Designing a nanobody against a DUF370 protein

A lysine stands out in the binding site of our target, a DUF370 domain-containing protein from Bacillaceae. It sits in a loop, and the starting nanobody holds it both by its charged side chain and by its backbone.

Target sequence: MYIHIGEDHMVRASEIIAIIDKDSAVVPETGKSINLSKGSFKSVVITEKNVYLSPLASSTLKKRSYKGKQDY

Starting nanobody: QLQLQESGPGLVKPSETLSLTCTVSGGSVTSRYLLWGWIRQPPGKGLEWIGHINYKRKTSYNPSLENRVTISVDTSKNQFSLKLSSVTAADTAVYYCARVDLYEGMFDHRGQGTLVTVSS

Structure prediction before any mutation:
Amino acid sequence: MYIHIGEDHMVRASEIIAIIDKDSAVVPETGKSINLSKGSFKSVVITEKNVYLSPLASSTLKKRSYKGKQDY
Amino acid sequence: QLQLQESGPGLVKPSETLSLTCTVSGGSVTSRYLLWGWIRQPPGKGLEWIGHINYKRKTSYNPSLENRVTISVDTSKNQFSLKLSSVTAADTAVYYCARVDLYEGMFDHRGQGTLVTVSS
């Protein structure tokens, strides 16, 4: 039900709208997205409530979120 | 007052192409920190991100759909569009267009949704 997306942060799998490779988006340095990495991030996690910058690769998170079954 | 409105046929025959347009009013599709996307919700299932496009027309698609999906933008009409080819009954869903604002860090708008049924 919950997916670990960086640091100690977990989100409900059902609330994830999209997981985007960082190269597919222009993220401002001074923006208000929640940055879960201590430096560079690898993916953007979009939920209904927040946008997160995750140190985890989008391919890793996508496998969990785009399968027909919930896998953790 | 930003508004997103989906339009297109509600019934599509199997093997044909589903085609939807999102009309954006109260904002511009060319803004640098925005993503313009399509999501869908099949009956009894959760939301599925189909893909998005940014101001330079860079696209990113859900890997499970990428061989059938095209997302495009028409800046003269302030619109972006979805084409999904070779549809089957599994593509029956409510389709939403959406905006993500990467500066404000929020998924801040979704259209009202349009049901597309794939049926003979």

All structures here are models, and the binding outcomes drawn from them are predicted rather than measured. Numbering is sequential along each chain, with no antibody scheme. Each step changes the parent, meaning the best design so far.

The lysine is target Lys32. In the binder's third binding loop, CDR3, Glu104 forms a salt bridge with it, while Tyr103 hydrogen-bonds to it backbone to backbone. Binder Trp49, His52, Val100 and Phe107 cover a hydrophobic patch on the target's strands, made of Ile17, Ala18, Ile20 and Ile46. CDR1 meets the target loop from Ala25 to Pro28.

We begin with Y103W in CDR3. Besides its backbone bond, the tyrosine rests against target Pro28 and Gly31. If Y103W goes ahead, the parent is predicted to be roughly matched as a binder, so we keep the parent. Tryptophan retains Pro28 and the backbone bond but loses Gly31, while binder Phe107 picks up target Glu48. A larger ring apparently offers no net benefit.

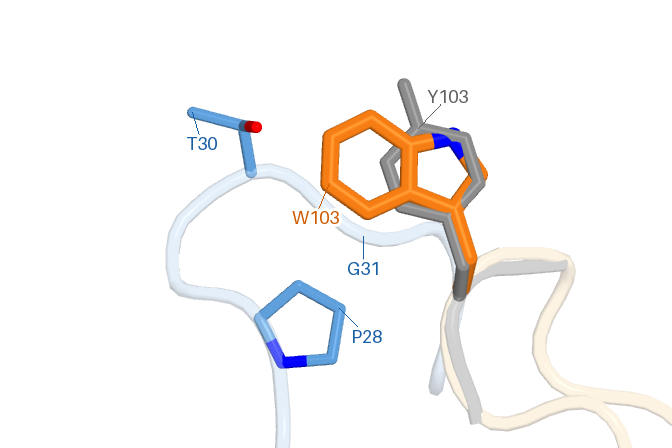
Y103W is shown near target Pro28, Thr30 and Gly31, with the old side chain gray, the new one orange and the target residues blue. Throughout, dashed lines are the polar contacts of just the one model drawn; the text follows the consensus of the predictions, so the two can differ.

Next, Y33G removes a CDR1 ring that lies against target Val26, Val27 and Pro28. In this binder, Y33G reduces predicted binding and is dropped. The model cannot place the variant reliably, so we have no new contacts to read. Lost packing could be responsible, as could the flexibility that glycine brings to a loop.

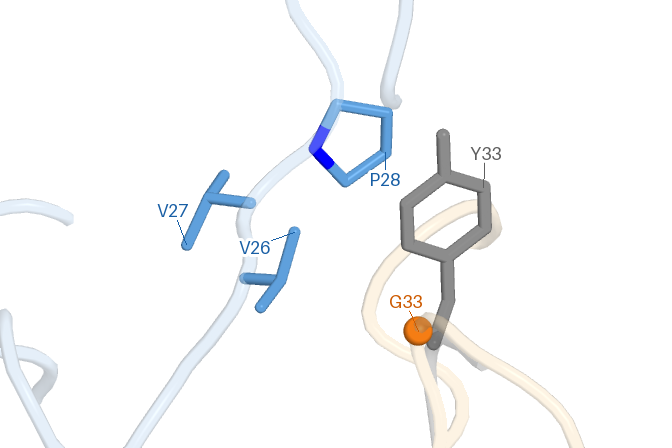
Y33G is shown with target Val26, Val27 and Pro28.

T30S trims a methyl group from a CDR1 threonine that has no lasting contact with the target. With T30S, the modelled complex seems about as tightly bound, and the parent stays. Serine makes no lasting contact either, which probably explains the indifference.

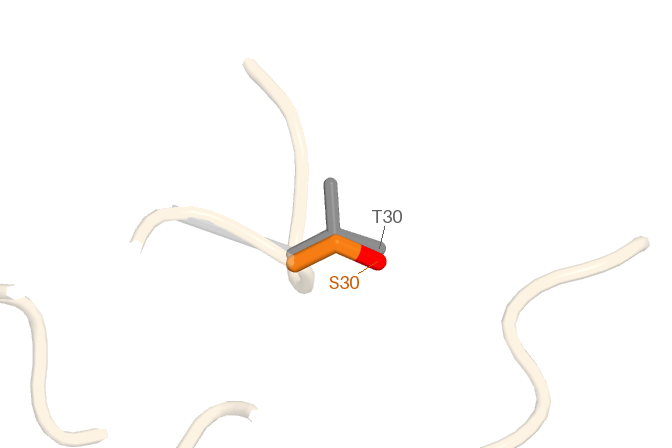
T30S is shown with no target residue close enough to draw.

M106I alters a CDR3 methionine that only grazes target Val51. The substitution is roughly neutral for predicted affinity and is not carried forward. Isoleucine grazes the same residue, suggesting that either hydrophobic side chain can serve here.

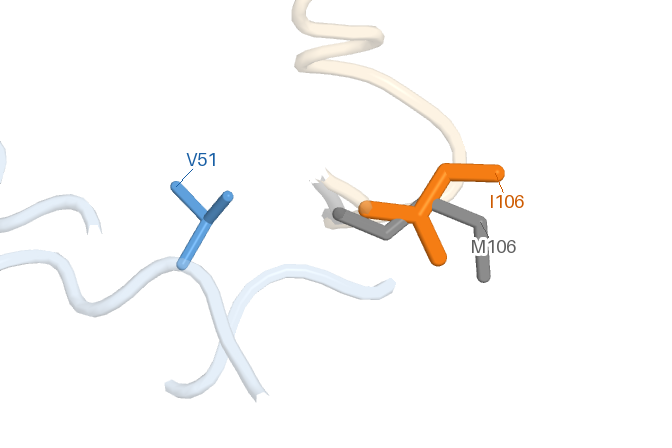
M106I is shown with target Val51.

Now take Y33G, R57G and Y103Q together. Binder Tyr33 covers target Val26 through Pro28, Tyr103 meets target Pro28, Gly31 and Lys32, and Arg57 in CDR2 has no consistent partner. Here is what the combination does: it lowers predicted affinity, so the parent stays. No dependable binding arrangement emerges. Y33G was unfavorable alone and may be explanation enough, but we cannot judge its companions separately.

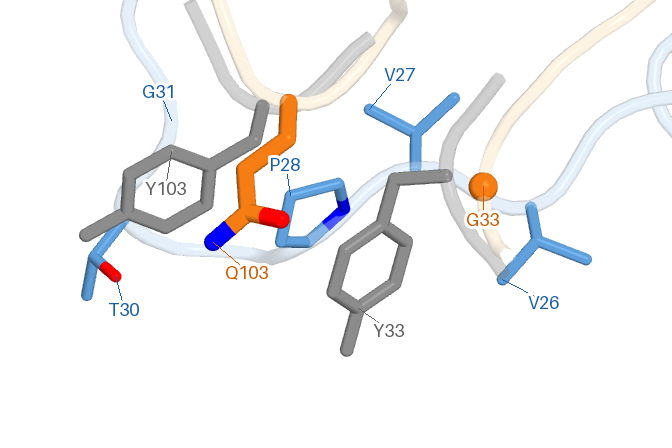
Y103Q and Y33G are shown with target Val26, Val27, Pro28, Thr30 and Gly31.

The next step combines N54Q, S60D and Y103E. In CDR2, Asn54 brushes target Ser24 and Val26, and Ser60 brushes Ser24. Binder Tyr103 still meets target Pro28, Gly31 and Lys32. If these changes go ahead, the parent is predicted to be outperformed, so this variant becomes the new parent.

Gln54 now lies against target Ala25 and Val26 and hydrogen-bonds to the Val26 backbone. Asp60 contacts target Ile20 and Ser24, and Glu103 keeps target Pro28 and the Lys32 backbone bond. Binder Leu35 and Leu102 lose their packing with target Ala25. Glutamine's extra methylene plausibly brings its amide within reach of the backbone, although this step alone cannot assign credit.

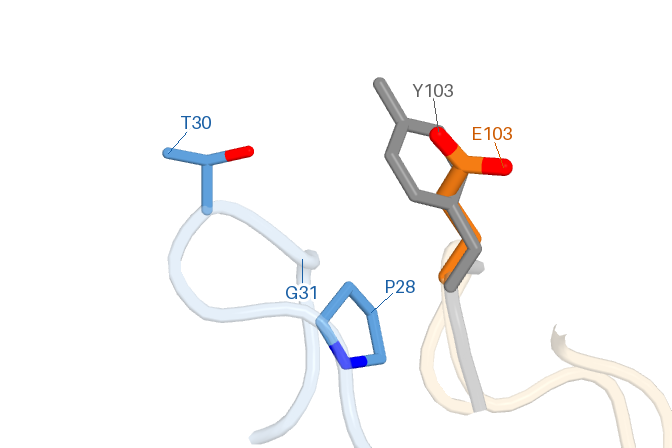
Y103E is shown with target Pro28, Thr30 and Gly31.

Y33S returns to the CDR1 tyrosine, which still covers target Val26, Val27 and Pro28. In this binder, Y33S boosts predicted binding, and we carry it forward. Serine only skims Pro28, but the interface shifts around it. Binder Leu35 and Lys58 gain packing with target Ala25, and binder His52 with target Ser24, while binder Pro63 loses target Lys62. Removing the ring may let the neighbors settle closer. Serine is also less flexible than glycine, but Y33G was tried in a different parent, so the contrast could reflect either the residue or its surroundings.

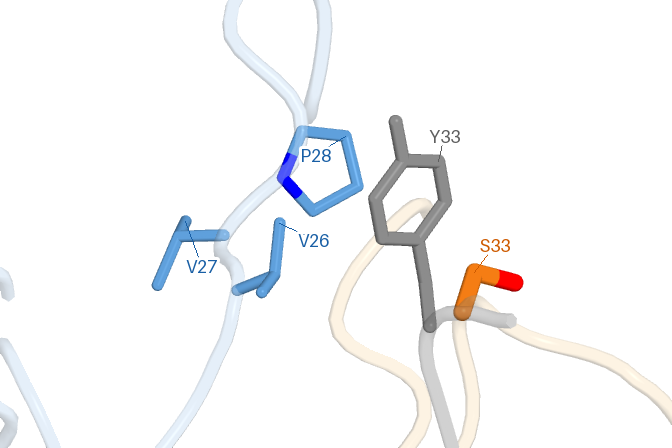
Y33S is shown with target Val26, Val27 and Pro28.

Q54N restores the original asparagine in CDR2, where glutamine contacts target Val26 and bonds to its backbone. With Q54N, the modelled complex seems far more loosely bound, and glutamine stays. The variant has no reliable placement. Since both residues carry an amide, this isolated change suggests that reach is what matters in this parent.

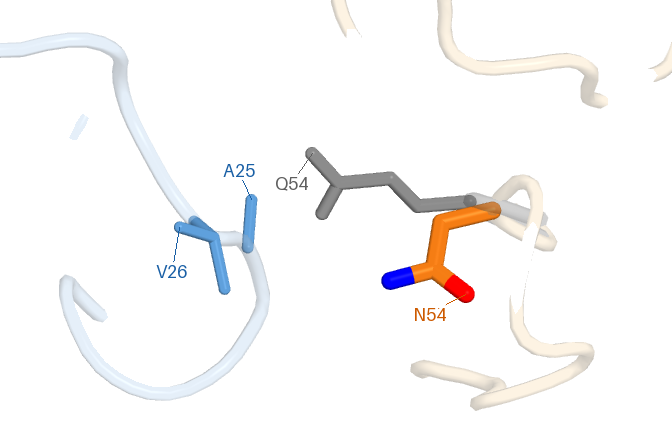
Q54N is laid onto the parent's pose beside target Ala25 and Val26.

L35V shortens the CDR1 leucine that rests on target Ala25. The substitution greatly reduces predicted affinity and is dropped. Valine scarcely reaches target Ile20 and Ala25. Binder His52 loses its bond to the target Ser24 backbone, and binder Lys58 loses target Ala25 and Val26. New polar contacts, from binder Leu47 to target Lys69 and from binder Asp60 to target Asp21 and Lys62, do not compensate. Leucine probably helps seat the target loop against CDR2.

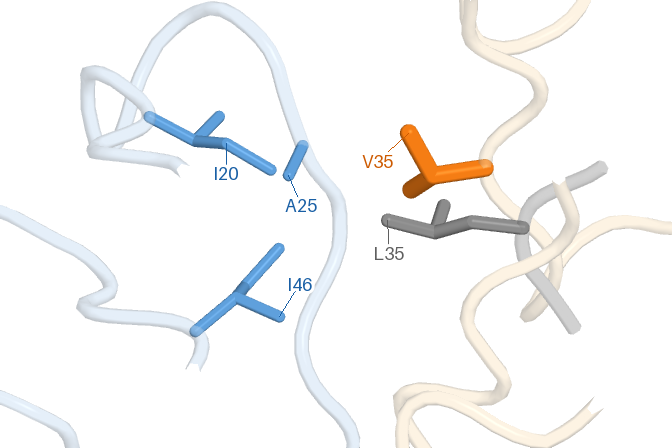
L35V is shown with target Ile20, Ala25 and Ile46.

K58R changes a CDR2 lysine that runs along target Ser24, Ala25 and Val26. Here is what K58R does: it leaves predicted affinity about unchanged, so lysine stays. Arginine preserves those contacts and adds a hydrogen bond to the target Asp23 backbone. That bond may do little more than replace bonds to water.

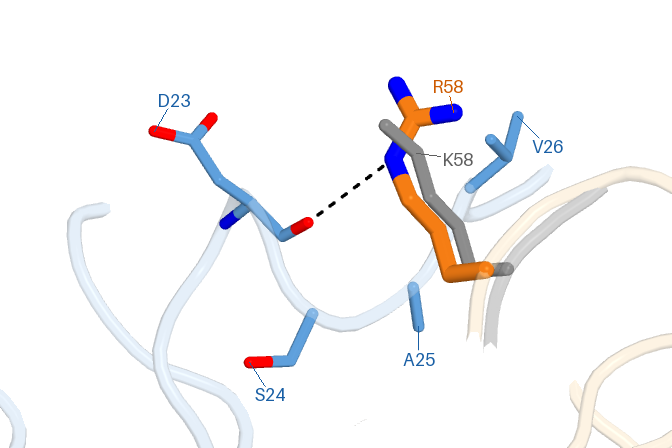
K58R is shown with target Asp23 through Val26.

K58I puts a branched hydrophobic residue in place of the same lysine, alongside target Ser24 through Val26. If K58I goes ahead, the parent is expected to remain the better binder, so we keep it. Isoleucine makes only glancing contact with that stretch. Binder Leu35 also loses target Ala25, and binder Leu102 loses target Pro28. Together with arginine, this suggests a preference for a long, flexible side chain, perhaps also for positive charge.

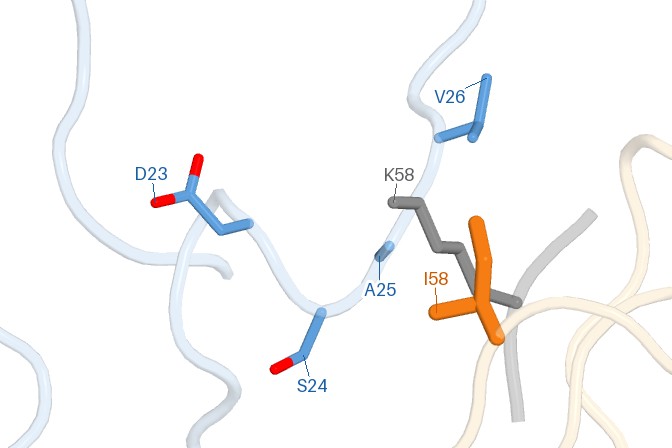
K58I is shown with target Asp23 through Val26.

Consider L34N, Q54N and M106I together. Leu34 in CDR1 has no persistent target contact, Gln54 bonds to target Val26, and Met106 brushes target Lys49 and Val51. In this binder, the combination sharply reduces predicted binding and is set aside. The model finds no trustworthy arrangement. Q54N alone had a similar effect and could account for the loss, so we learn little about the other changes.

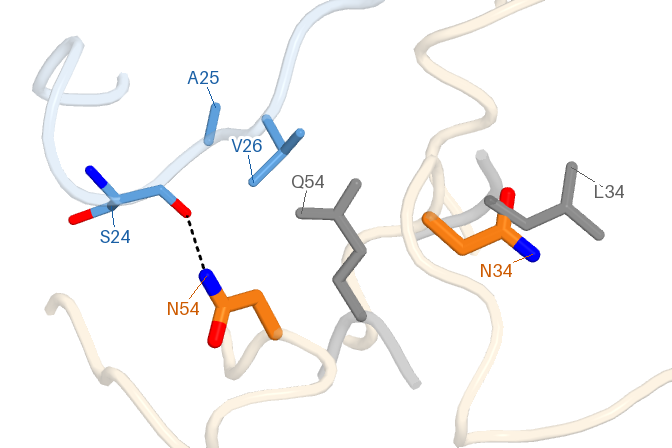
Q54N and L34N are shown with target Ser24, Ala25 and Val26.

M106P replaces the CDR3 methionine that lightly touches target Lys49 and Val51. With M106P, the modelled complex seems far more loosely bound, and the parent stays. The variant's position on the target is uncertain. Proline restricts the backbone and lacks an amide hydrogen, so it may distort the loop where binder Gly105 pairs with the backbone of target Val51.

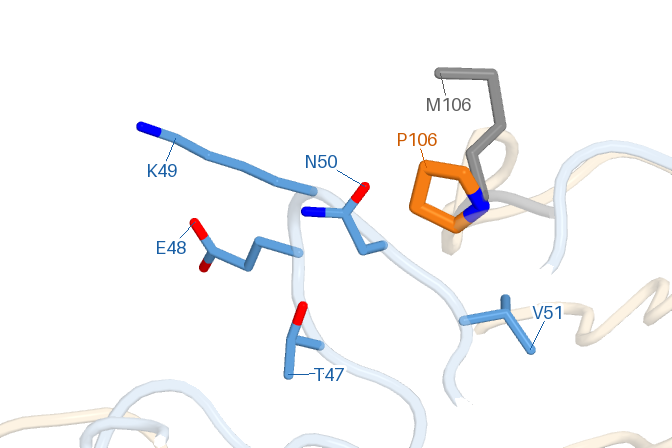
M106P is shown with target Thr47 through Val51.

L34N now comes alone, replacing the CDR1 leucine that has no regular partner on the target. The substitution enhances predicted affinity and joins the parent. Asparagine has no regular partner either, so the contacts do not explain the gain. Notice that a change from an unfavorable combination can be favorable by itself.

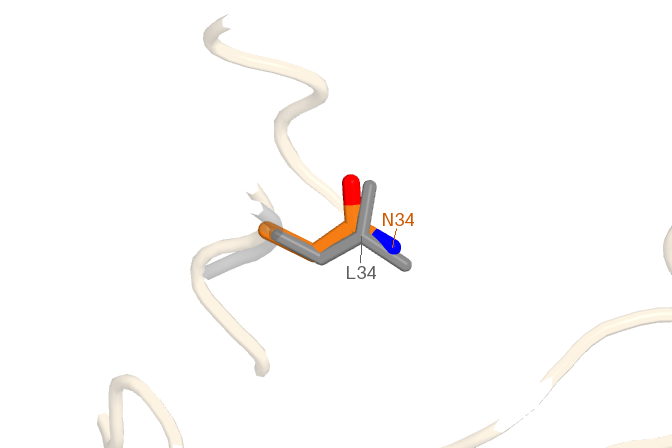
L34N is shown with no target residue close enough to draw.

V100L enlarges the CDR3 valine that sits against target Ile46. Here is what V100L does: it lowers predicted affinity a great deal, and valine stays. The complex cannot be modelled with confidence. Leucine is also hydrophobic, so its size or shape is the likely difficulty.

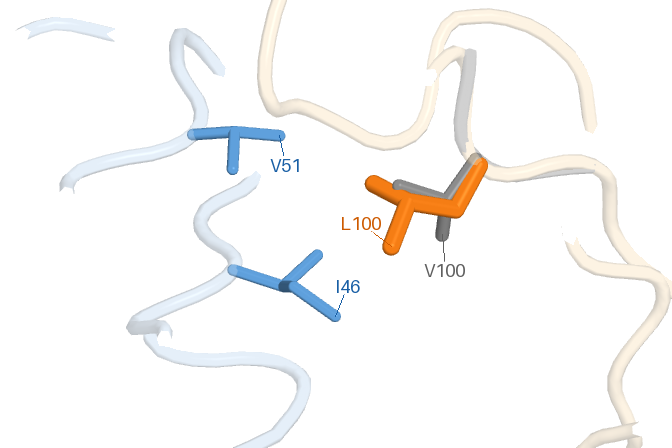
V100L is laid onto the parent's pose beside target Ile46 and Val51.

V100H swaps the same valine, the partner of target Ile46, for a polar ring. If V100H goes ahead, the parent is predicted to be by far the better binder, so it remains. Again no reliable arrangement appears. Burying histidine's nitrogens may be costly, but limited room would explain both replacements.

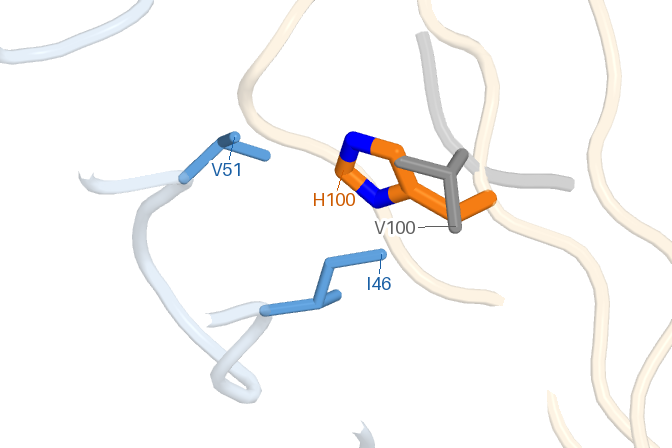
V100H is shown with target Ile46 and Val51.

M106G removes the CDR3 side chain that skims target Lys49 and Val51. In this binder, M106G greatly reduces predicted binding and is dropped. Glycine still skims Val51, and binder Phe107 gains target Glu48, differences too modest to explain the loss. Since isoleucine was tolerated earlier and proline was not, this position may support the shape of CDR3 itself.

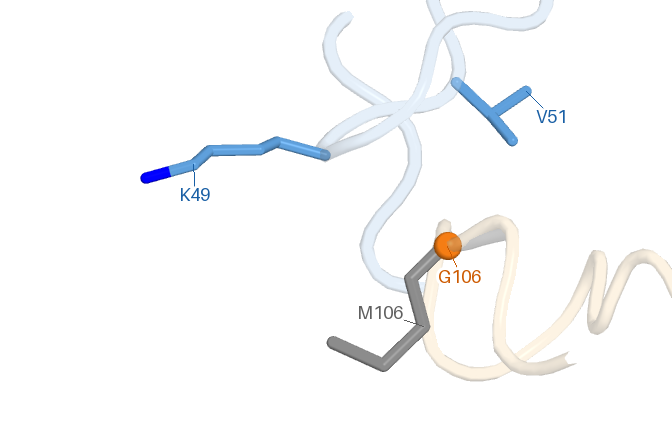
M106G is shown with target Lys49 and Val51.

L35Y introduces an aromatic ring where the CDR1 leucine meets target Ala25. With L35Y, the modelled complex seems far more loosely bound, so leucine stays. The model gives no dependable placement. With smaller valine also unfavorable, we can infer a space that fits leucine closely.

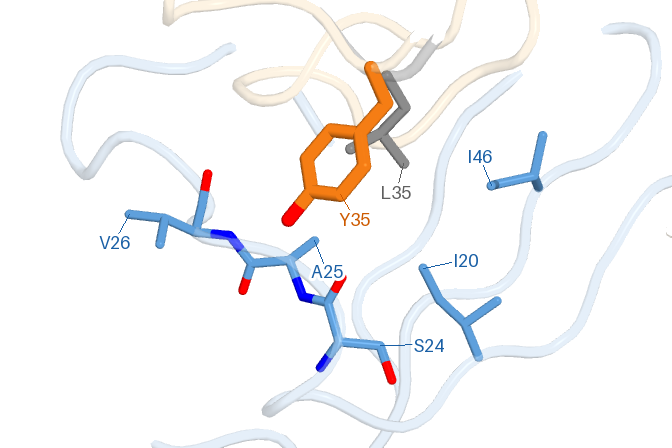
L35Y is laid onto the parent's pose beside target Ile20, Ser24, Ala25, Val26 and Ile46.

Now combine R57F, E103D and M106V. In this parent, Arg57 rests on target Val26, Glu103 hydrogen-bonds to target Thr30 and pairs with the Lys32 backbone, and Met106 brushes target Lys49 and Val51. These substitutions reduce predicted affinity and are not kept.

Phe57 spreads over target Asp23 through Val26. Binder Lys58 gains a bond to the Asp23 backbone but loses Ala25 and Val26, and binder His52 loses its packing with target Ser24. Asp103 keeps the backbone pairing but loses target Thr30, while Val106 retains the light contacts. The ring may displace Lys58, and aspartate may be too short, but the effects cannot be separated.

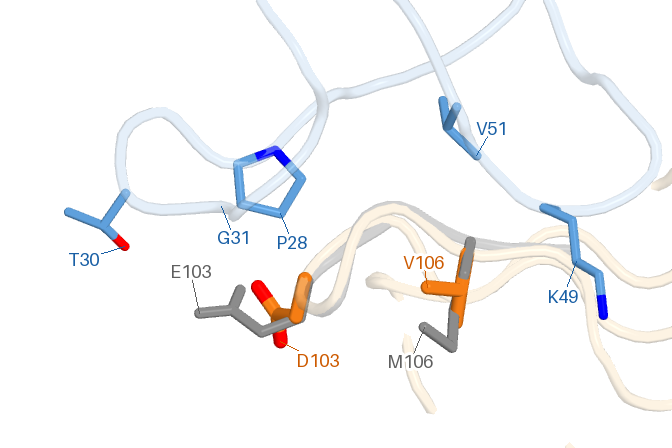
E103D and M106V are shown with target Pro28, Thr30, Gly31, Lys49 and Val51.

The best design overall carries Y33S, L34N, N54Q, S60D and Y103E. It is predicted to bind far better than the starting nanobody, with moderate confidence in the modelled interface.

Final nanobody: QLQLQESGPGLVKPSETLSLTCTVSGGSVTSRSNLWGWIRQPPGKGLEWIGHIQYKRKTDYNPSLENRVTISVDTSKNQFSLKLSSVTAADTAVYYCARVDLEEGMFDHRGQGTLVTVSS

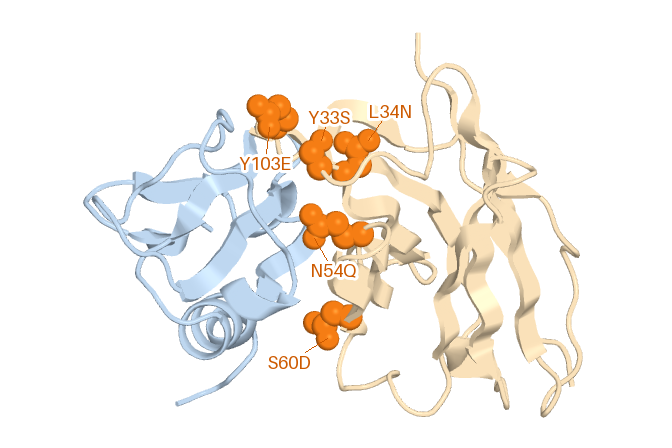
The whole final complex shows the target in pale blue and the binder in pale orange, with side chains that differ from the start as orange spheres.

What does this target want from a binder? Along target Asp23 to Val26, the predictions favor CDR2 side chains with reach: glutamine at binder position 54 to bond to the backbone, and lysine or arginine at 58. Binder His52 and Asp60 also hold this stretch, though neither was changed alone. In CDR1 they favor leucine at 35, serine at 33 in the company of this CDR2, and, for unclear reasons, asparagine at 34.

On the target's hydrophobic strands, the predictions favor compact valine at binder position 100, alongside the untested Trp49 and Phe107. CDR3 keeps its backbone bonds to target Lys32 and Val51, and its salt bridge from Glu104 to Lys32. Binder position 103 preserves its backbone bond with several different side chains, while 106 appears to need hydrophobic bulk such as methionine or isoleucine. The predictions argue against shortening Gln54, resizing Leu35, enlarging Val100, putting isoleucine at 58, and placing glycine at 33 or either glycine or proline at 106.